Q: The target is a hydrogenase maturation protease from the Parcubacteria group, possibly one domain of it: MKIFIFGNPDIEEDSLPVKLMPQLKKQVPNFDFVHLDPNEEWGEIPEHFVMIDTVQGIDGVMVFNDLEKIEQTPLVSLHDFDVVANLKWLKKLGTIKKITIIGVPTGGMDVNDIAESINNILINLRM

The starting nanobody is: DVQLQASGGGSVQAGGSLRLSCVASQNLLDFFLLGWYRQVPGSQRERVALIADDRTNYAGSVEGRFTISRDNAKNSIYLQMNNLKPEDSAVYYCRAKNLRIYWGQGTQVTVSS

Computed backbone of the complex, before any changes:
């Protein structure tokens, strides 16, 4: 199962998902973690799009199963306009049928706690 | 094969205005994400303004001064640039995206103090 990672390692508040990739690969080796750049061409996209991205306005790791839920939640947003545009278009085309967003906070949480929360979420997705 | 032709650059004094145009060789409705980027020598291209459907997004440094728009009948997108500053001097590129990414050749904007 592919898990798509968004983030820019050169931007501190947006780097955490990318910086977690080595630890996640060790802890949950059955998942294929793929870093996507929303400003590049995307390859083959599965019908169930599972992603990890920084979400502004959350205090801990959260799961969103609907893009509209993030957009309608006060003070909560995905950081990158391009990611939202790509997902909306792929969903409109029918390429994506289900989206699971694992939101990581911009700060204030221990990296090991974030990784543990993500691991638990991913294990439950396989079931 | 998609071609994007950018134009409207030039030299202007600080506080002035310019309007950039970008004409696509095919229907703009074939693209879901359109925008303008700019680049100064020695730096990466930076996002200036994006448009997707009825939503727009601007870099903080240009918000309130620049306006992106589109005219589907003319296969064109525009960047209205008001209250120009010397730091806005750059080569401006239009970009269109669907499954692929297409860039225009760029148009030079030079703002003198």
């Amino acid at each position: 199962m592919k898990i798509f990672i968004f983030g820019n390692p050169d931007i501190e508040e947006d780097s955490l998902p990318v910086k977690l990739m080595p630890q996640l690969k060790k802890q949950v080796p059955n998942f294929d973690f793929v870093h996507l750049d929303p400003n590049e061409e995307w390859g083959e996209i599965p019908e169930h799009f599972v992603m990890i991205d920084t979400v502004q306005g959350i205090d801990g790791v959260m799961v969103f199963n609907d893009l509209e839920k993030i957009e309608q939640t006060p003070l909560v947003s995905l950081h990158d306009f391009d990611v939202v545009a790509n997902l909306k278009w792929l969903k409109k085309l029918g390429t994506i049928k289900k989206i699971t967003i694992i939101g990581v906070p911009t700060g204030g949480m221990d990296v090991n706690d974030i990784a543990e929360s993500i691991n638990n979420i991913l294990i439950n997705l396989r079931m | 094969d998609v071609q994007l032709q950018a134009s409207g650059g030039g030299s202007v004094q600080a506080g002035g205005s310019l309007r950039l145009s970008c004409v696509a060789s095919q229907n703009l409705l074939d693209f879901f994400l359109l925008g303008w980027y700019r680049q100064v020598p020695g730096s990466q291209r930076e996002r200036v303004a994006l448009i997707a459907d009825d939503r727009t997004n601007y870099a903080g440094s240009v918000e309130g001064r620049f306006t992106i728009s589109r005219d589907n009948a003319k296969n064109s997108i525009y960047l209205q640039m008001n209250n120009l500053k010397p730091e806005d001097s750059a080569v401006y590129y239009c970009r269109a995206k669907n499954l692929r990414i297409y860039w225009g050749q760029g148009t030079q904007v030079t703002v003198s103090s």

A: All structures and effects here come from computation, and none from experiment.

Q: With each chain numbered sequentially, what does Arg55Leu + Leu99His do in the nanobody?

A: Predicted affinity is essentially unchanged. In CDR2, Leu55 keeps arginine's contact with target Phe81 and removes a positive charge near target Lys88. In CDR3, His99 lies against target Trp89, as leucine does. The swaps could each be neutral or could cancel out, and neither is kept.

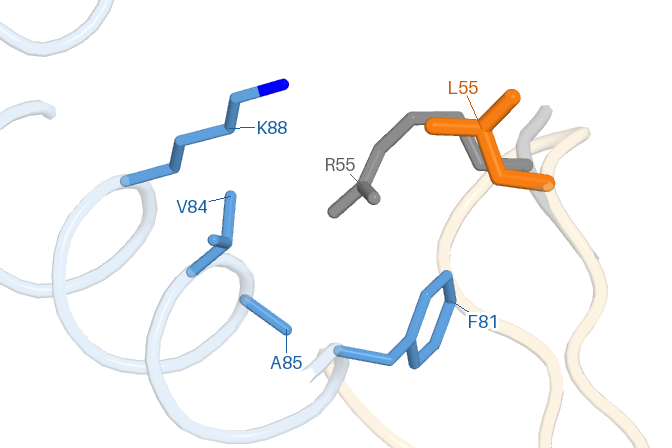
Arg55Leu near target Phe81, Val84, Ala85 and Lys88, with the old side chain gray, the new one orange and target residues blue. The close-ups each come from a single predicted structure, whose polar contacts are dashed; the text counts only contacts that most of the models share.

Q: What about Lys97Thr + Leu99Val?

A: The predicted effect is negative, and the mutant cannot be placed reliably on the target. In the parent sequence, CDR3's Lys97 hydrogen-bonds to target Asn86 and the backbone of target Pro38 and Glu40. Both replacements are shorter and may lack the reach, but their effects cannot be separated.

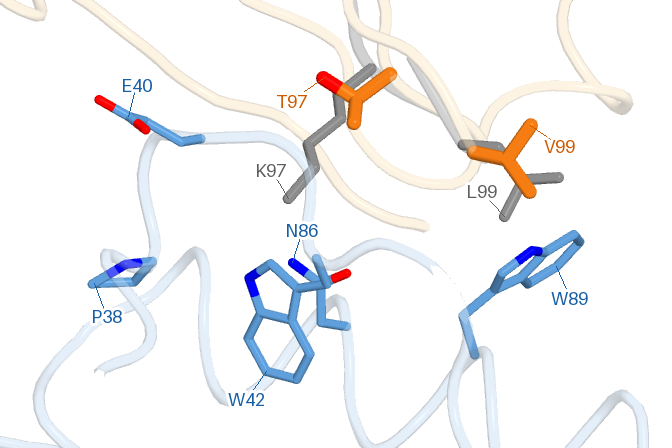
Lys97Thr + Leu99Val near target Pro38, Glu40, Asn86 and Trp89.

Q: And Leu99Phe?

A: Predicted affinity is higher. Phenylalanine keeps the contact with target Trp89 and extends to target Leu93, so its larger ring probably covers more of this hydrophobic helix face. This mutant becomes the parent sequence.

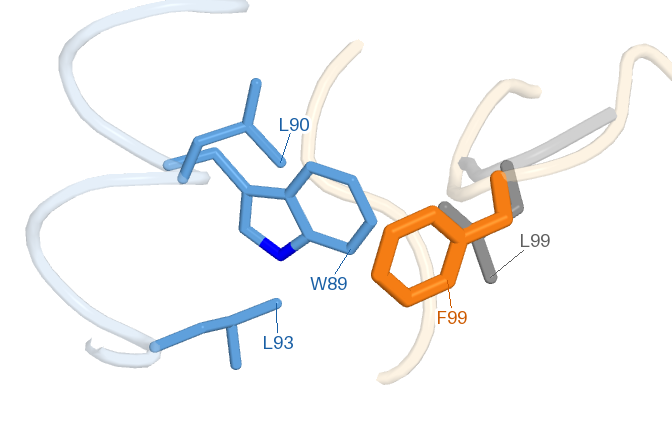
Leu99Phe with target Trp89, Leu90 and Leu93.

Q: How does Leu50Ile fare in CDR2?

A: The predicted effect is neutral. Both isomers rest against target Phe81, and although binder Arg95 gains a hydrogen bond to target Asn39, there is no clear benefit. Leu50 stays.

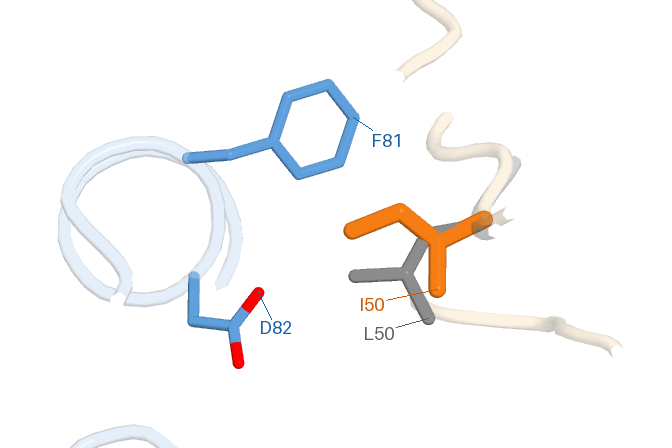
Leu50Ile beside target Phe81 and Asp82.

Q: What happens with Thr56Val?

A: Predicted affinity holds steady, and the swap is dropped. Either side chain only grazes target Phe81, so exchanging a hydroxyl for a methyl at this CDR2 position probably has little to act on.

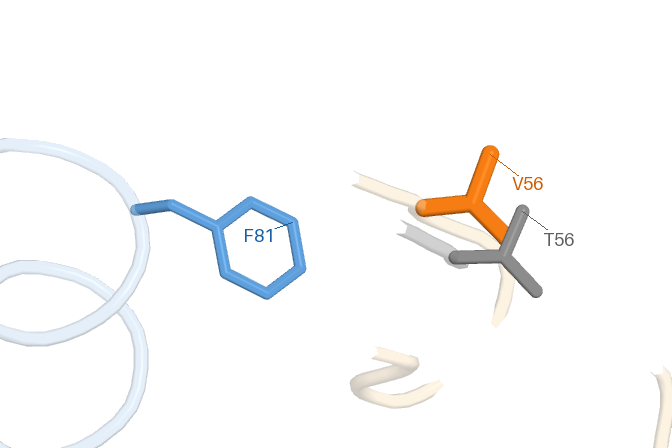
Thr56Val near target Phe81.

Q: And Phe32Ala + Ile101Asp?

A: This mutant has lower predicted affinity. In CDR1, Phe32 covers target Ala85, Asn86 and Trp89, whereas alanine reaches only Trp89. In CDR3, Asp101 keeps the backbone hydrogen bond to target Glu41 but loses isoleucine's packing against target Glu40 and Glu41, and brings an acid close to both.

Binder Lys97 also loses its bond to target Pro38, while binder Asp53 gains a salt bridge to target Lys92. Either swap could account for the decline.

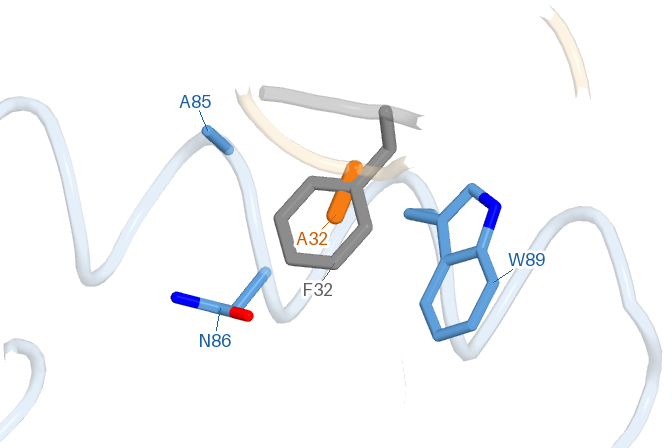
Phe32Ala facing target Ala85, Asn86 and Trp89.

Q: What does Asn57Tyr do?

A: Its predicted effect is positive. Both residues touch target Phe81 from CDR2, but tyrosine plausibly offers that ring a broader surface. Binder Arg55 now also reaches target Val84, and framework Arg47 recovers a salt bridge to target Asp80 seen in the starting design. Tyr57 joins the parent sequence.

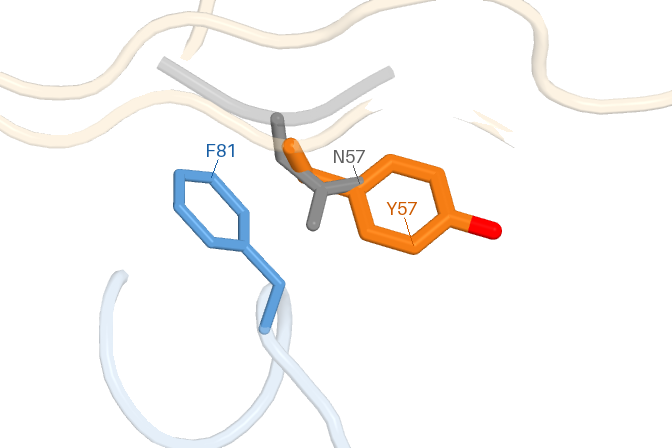
Asn57Tyr against target Phe81.

Q: What about Phe32His?

A: Predicted affinity is about the same. Histidine still lies against target Ala85 and Trp89 and now hydrogen-bonds to target Asn86. Binder Phe99 gains contact with target Leu90, but binder Lys97 loses its bonds to target Pro38, Glu40 and Asn86. Gains and losses may balance, and the parent sequence keeps Phe32.

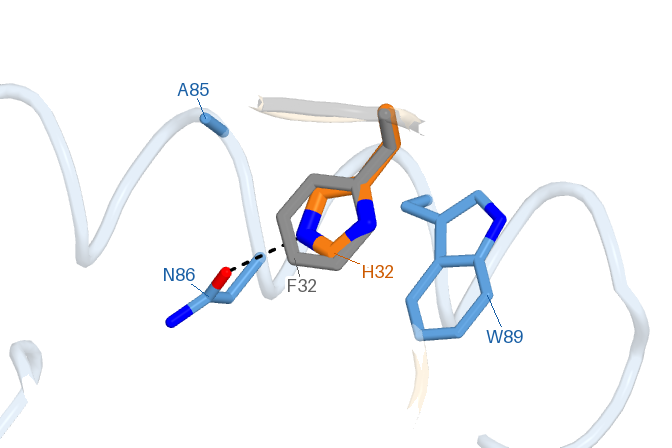
Phe32His with target Ala85, Asn86 and Trp89.

Q: And Phe32Met + Arg55Phe?

A: The predicted effect is strongly negative. The mutant replaces the ring facing target Trp89 with a flexible chain and puts a ring where arginine meets target Phe81 and Val84. No trustworthy bound arrangement emerges, so its contacts cannot show which swap matters.

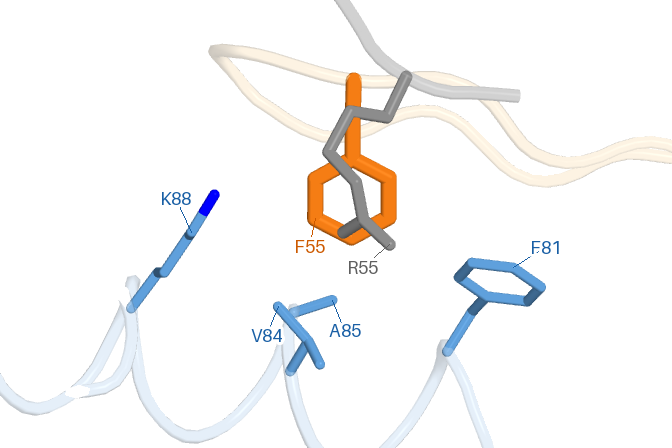
Arg55Phe near target Phe81, Val84, Ala85 and Lys88.

Q: How does Phe99Tyr compare?

A: It leaves predicted affinity much as it is. Tyrosine meets target Trp89 and Leu93 just as phenylalanine does, suggesting that the ring does the work and the hydroxyl adds little. Phe99 remains.

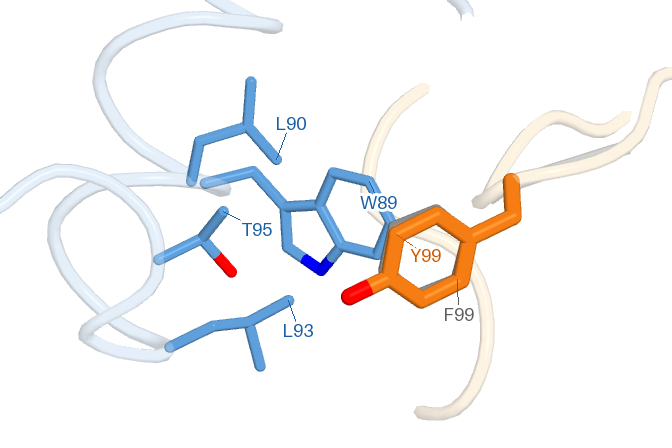
Phe99Tyr with target Trp89, Leu90, Leu93 and Thr95.

Q: What comes of Arg55Tyr?

A: Lower predicted affinity. Tyrosine removes the like charge near target Lys88 and still touches target Phe81, but it misses target Val84, and binder Leu33 loses contact with target Asp82. Arginine's long, flexible chain may fit here better than a rigid ring.

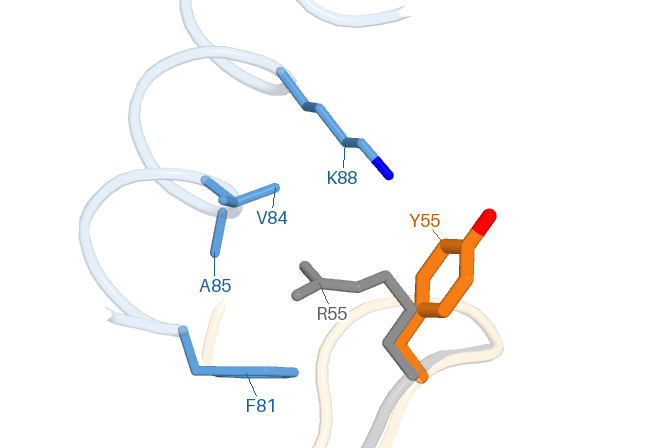
Arg55Tyr near target Phe81, Val84, Ala85 and Lys88.

Q: And Phe32Tyr?

A: Predicted affinity is much lower. The contacts do not explain this, since tyrosine keeps those with target Ala85, Asn86 and Trp89 and adds a hydrogen bond to Asn86. The smaller histidine makes such a bond without a penalty, so the extra length may be hard to accommodate.

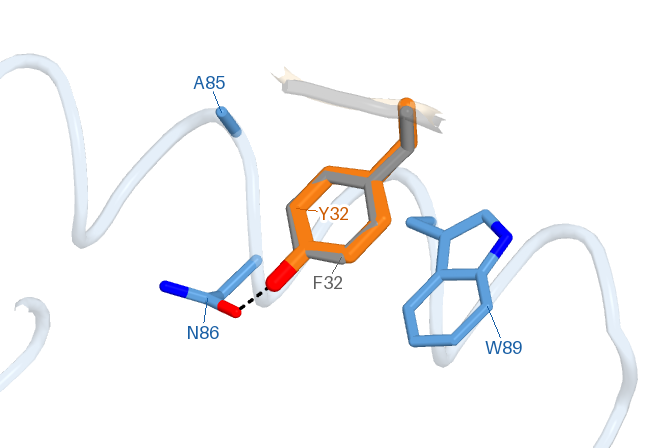
Phe32Tyr facing target Ala85, Asn86 and Trp89.

Q: What does Leu33Gln do in CDR1?

A: It has a large negative predicted effect, with no dependable placement on the target. Leucine sits against target Phe81 and Asp82, and a polar amide is probably a poor substitute next to that aromatic ring.

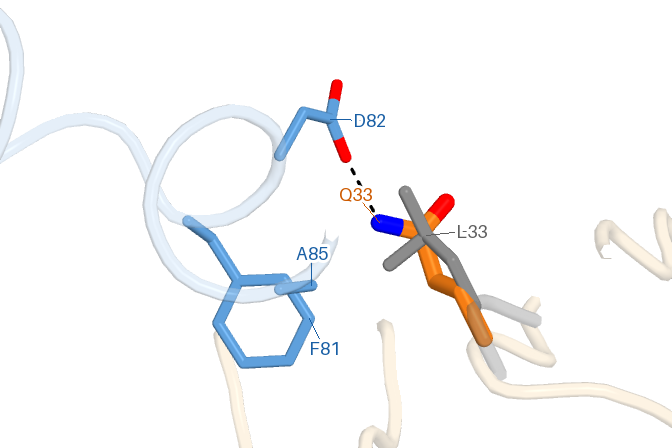
Leu33Gln near target Phe81, Asp82 and Ala85.

Q: What about Arg55Phe alone?

A: Predicted affinity is far lower. Like tyrosine, phenylalanine touches target Phe81 but loses target Val84, again suggesting that a ring fits poorly. This swap could be enough to explain the drop with Phe32Met + Arg55Phe, leaving methionine's own effect unknown.

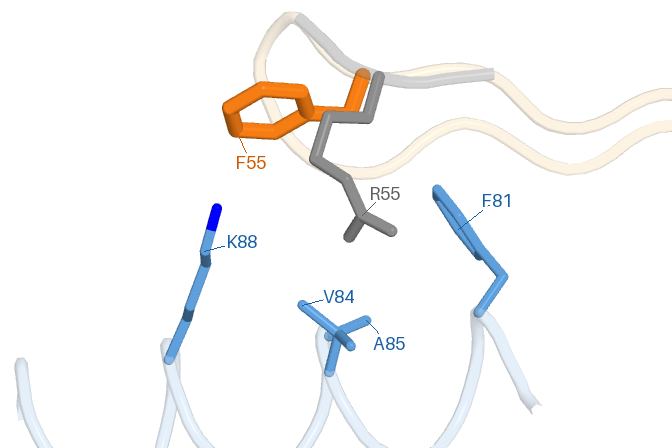
Arg55Phe alone, with target Phe81, Val84, Ala85 and Lys88.

Q: And Phe32His + Leu50Glu?

A: The predicted effect is positive, and both swaps enter the parent sequence. His32 again hydrogen-bonds to target Asn86, while binder Lys97 again loses its hydrogen bonds to the target. Glu50 keeps leucine's contact with target Phe81 but sits near the like-charged target Asp82.

Since Phe32His alone is neutral, the gain seems to come from Glu50 or from the pairing. The contacts give no clear reason for it.

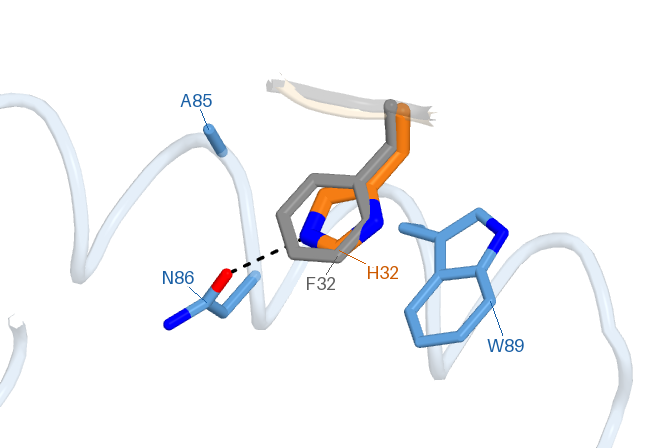
Phe32His from the double mutant, with target Ala85, Asn86 and Trp89.

Q: How does Ile101Lys fare?

A: Its predicted effect is strongly negative, so Ile101 stays. Lysine forms a salt bridge with target Glu40, still packs there and keeps the backbone hydrogen bond to target Glu41, but it loses the packing against Glu41. The Asp101 mutant loses that too, which hints that isoleucine's branched, nonpolar shape matters more than charge pairing.

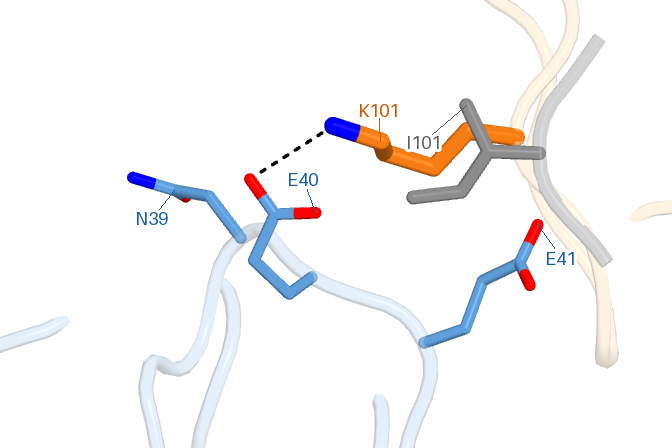
Ile101Lys beside target Asn39, Glu40 and Glu41.

Q: Which design is best overall?

A: The one carrying Phe32His + Leu50Glu + Asn57Tyr + Leu99Phe. Its predicted affinity is far higher than the starting nanobody's, though the modelled interface is only moderately certain.

Its sequence is: DVQLQASGGGSVQAGGSLRLSCVASQNLLDFHLLGWYRQVPGSQRERVAEIADDRTYYAGSVEGRFTISRDNAKNSIYLQMNNLKPEDSAVYYCRAKNFRIYWGQGTQVTVSS

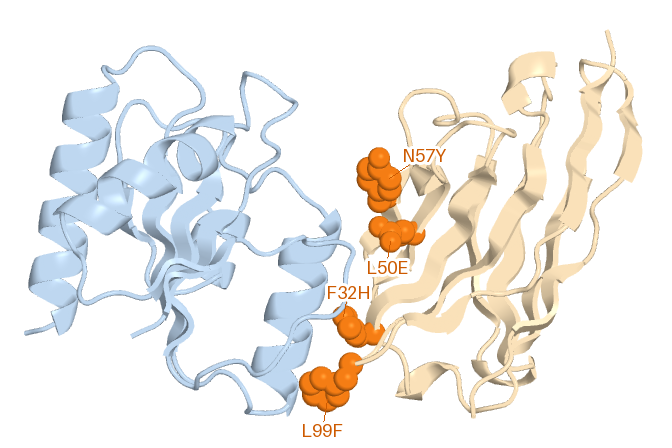
The final complex, with the target pale blue, the binder pale orange and the changed side chains as orange spheres.

Q: What does this target want from a binder?

A: The predictions favor covering two hydrophobic patches. Target Phe81 is surrounded by binder Leu33, Glu50, Ala52, Arg55 and Tyr57, with a nonpolar side chain preferred at 33, a ring at 57, and arginine over a ring at 55. Target Trp89 and the nearby Leu90 and Leu93 suit an aromatic residue at binder position 99. Position 32, facing target Ala85, Asn86 and Trp89, accepts phenylalanine or histidine, and histidine is favored together with Glu50.

Around these patches, the modelled binder pairs Arg47 with target Asp80 and Asp82, bonds Arg95 to the backbone of target Asn39, and lays Ile101 against target Glu40 and Glu41.

The predictions disfavor Tyr32, Gln33, Phe55, Tyr55 and Lys101 in the binder, along with the pairs Lys97Thr + Leu99Val and Phe32Ala + Ile101Asp. Fit appears to be the better guide here, since an added hydrogen bond or salt bridge can accompany much lower predicted affinity, and a nearby like charge can be tolerated.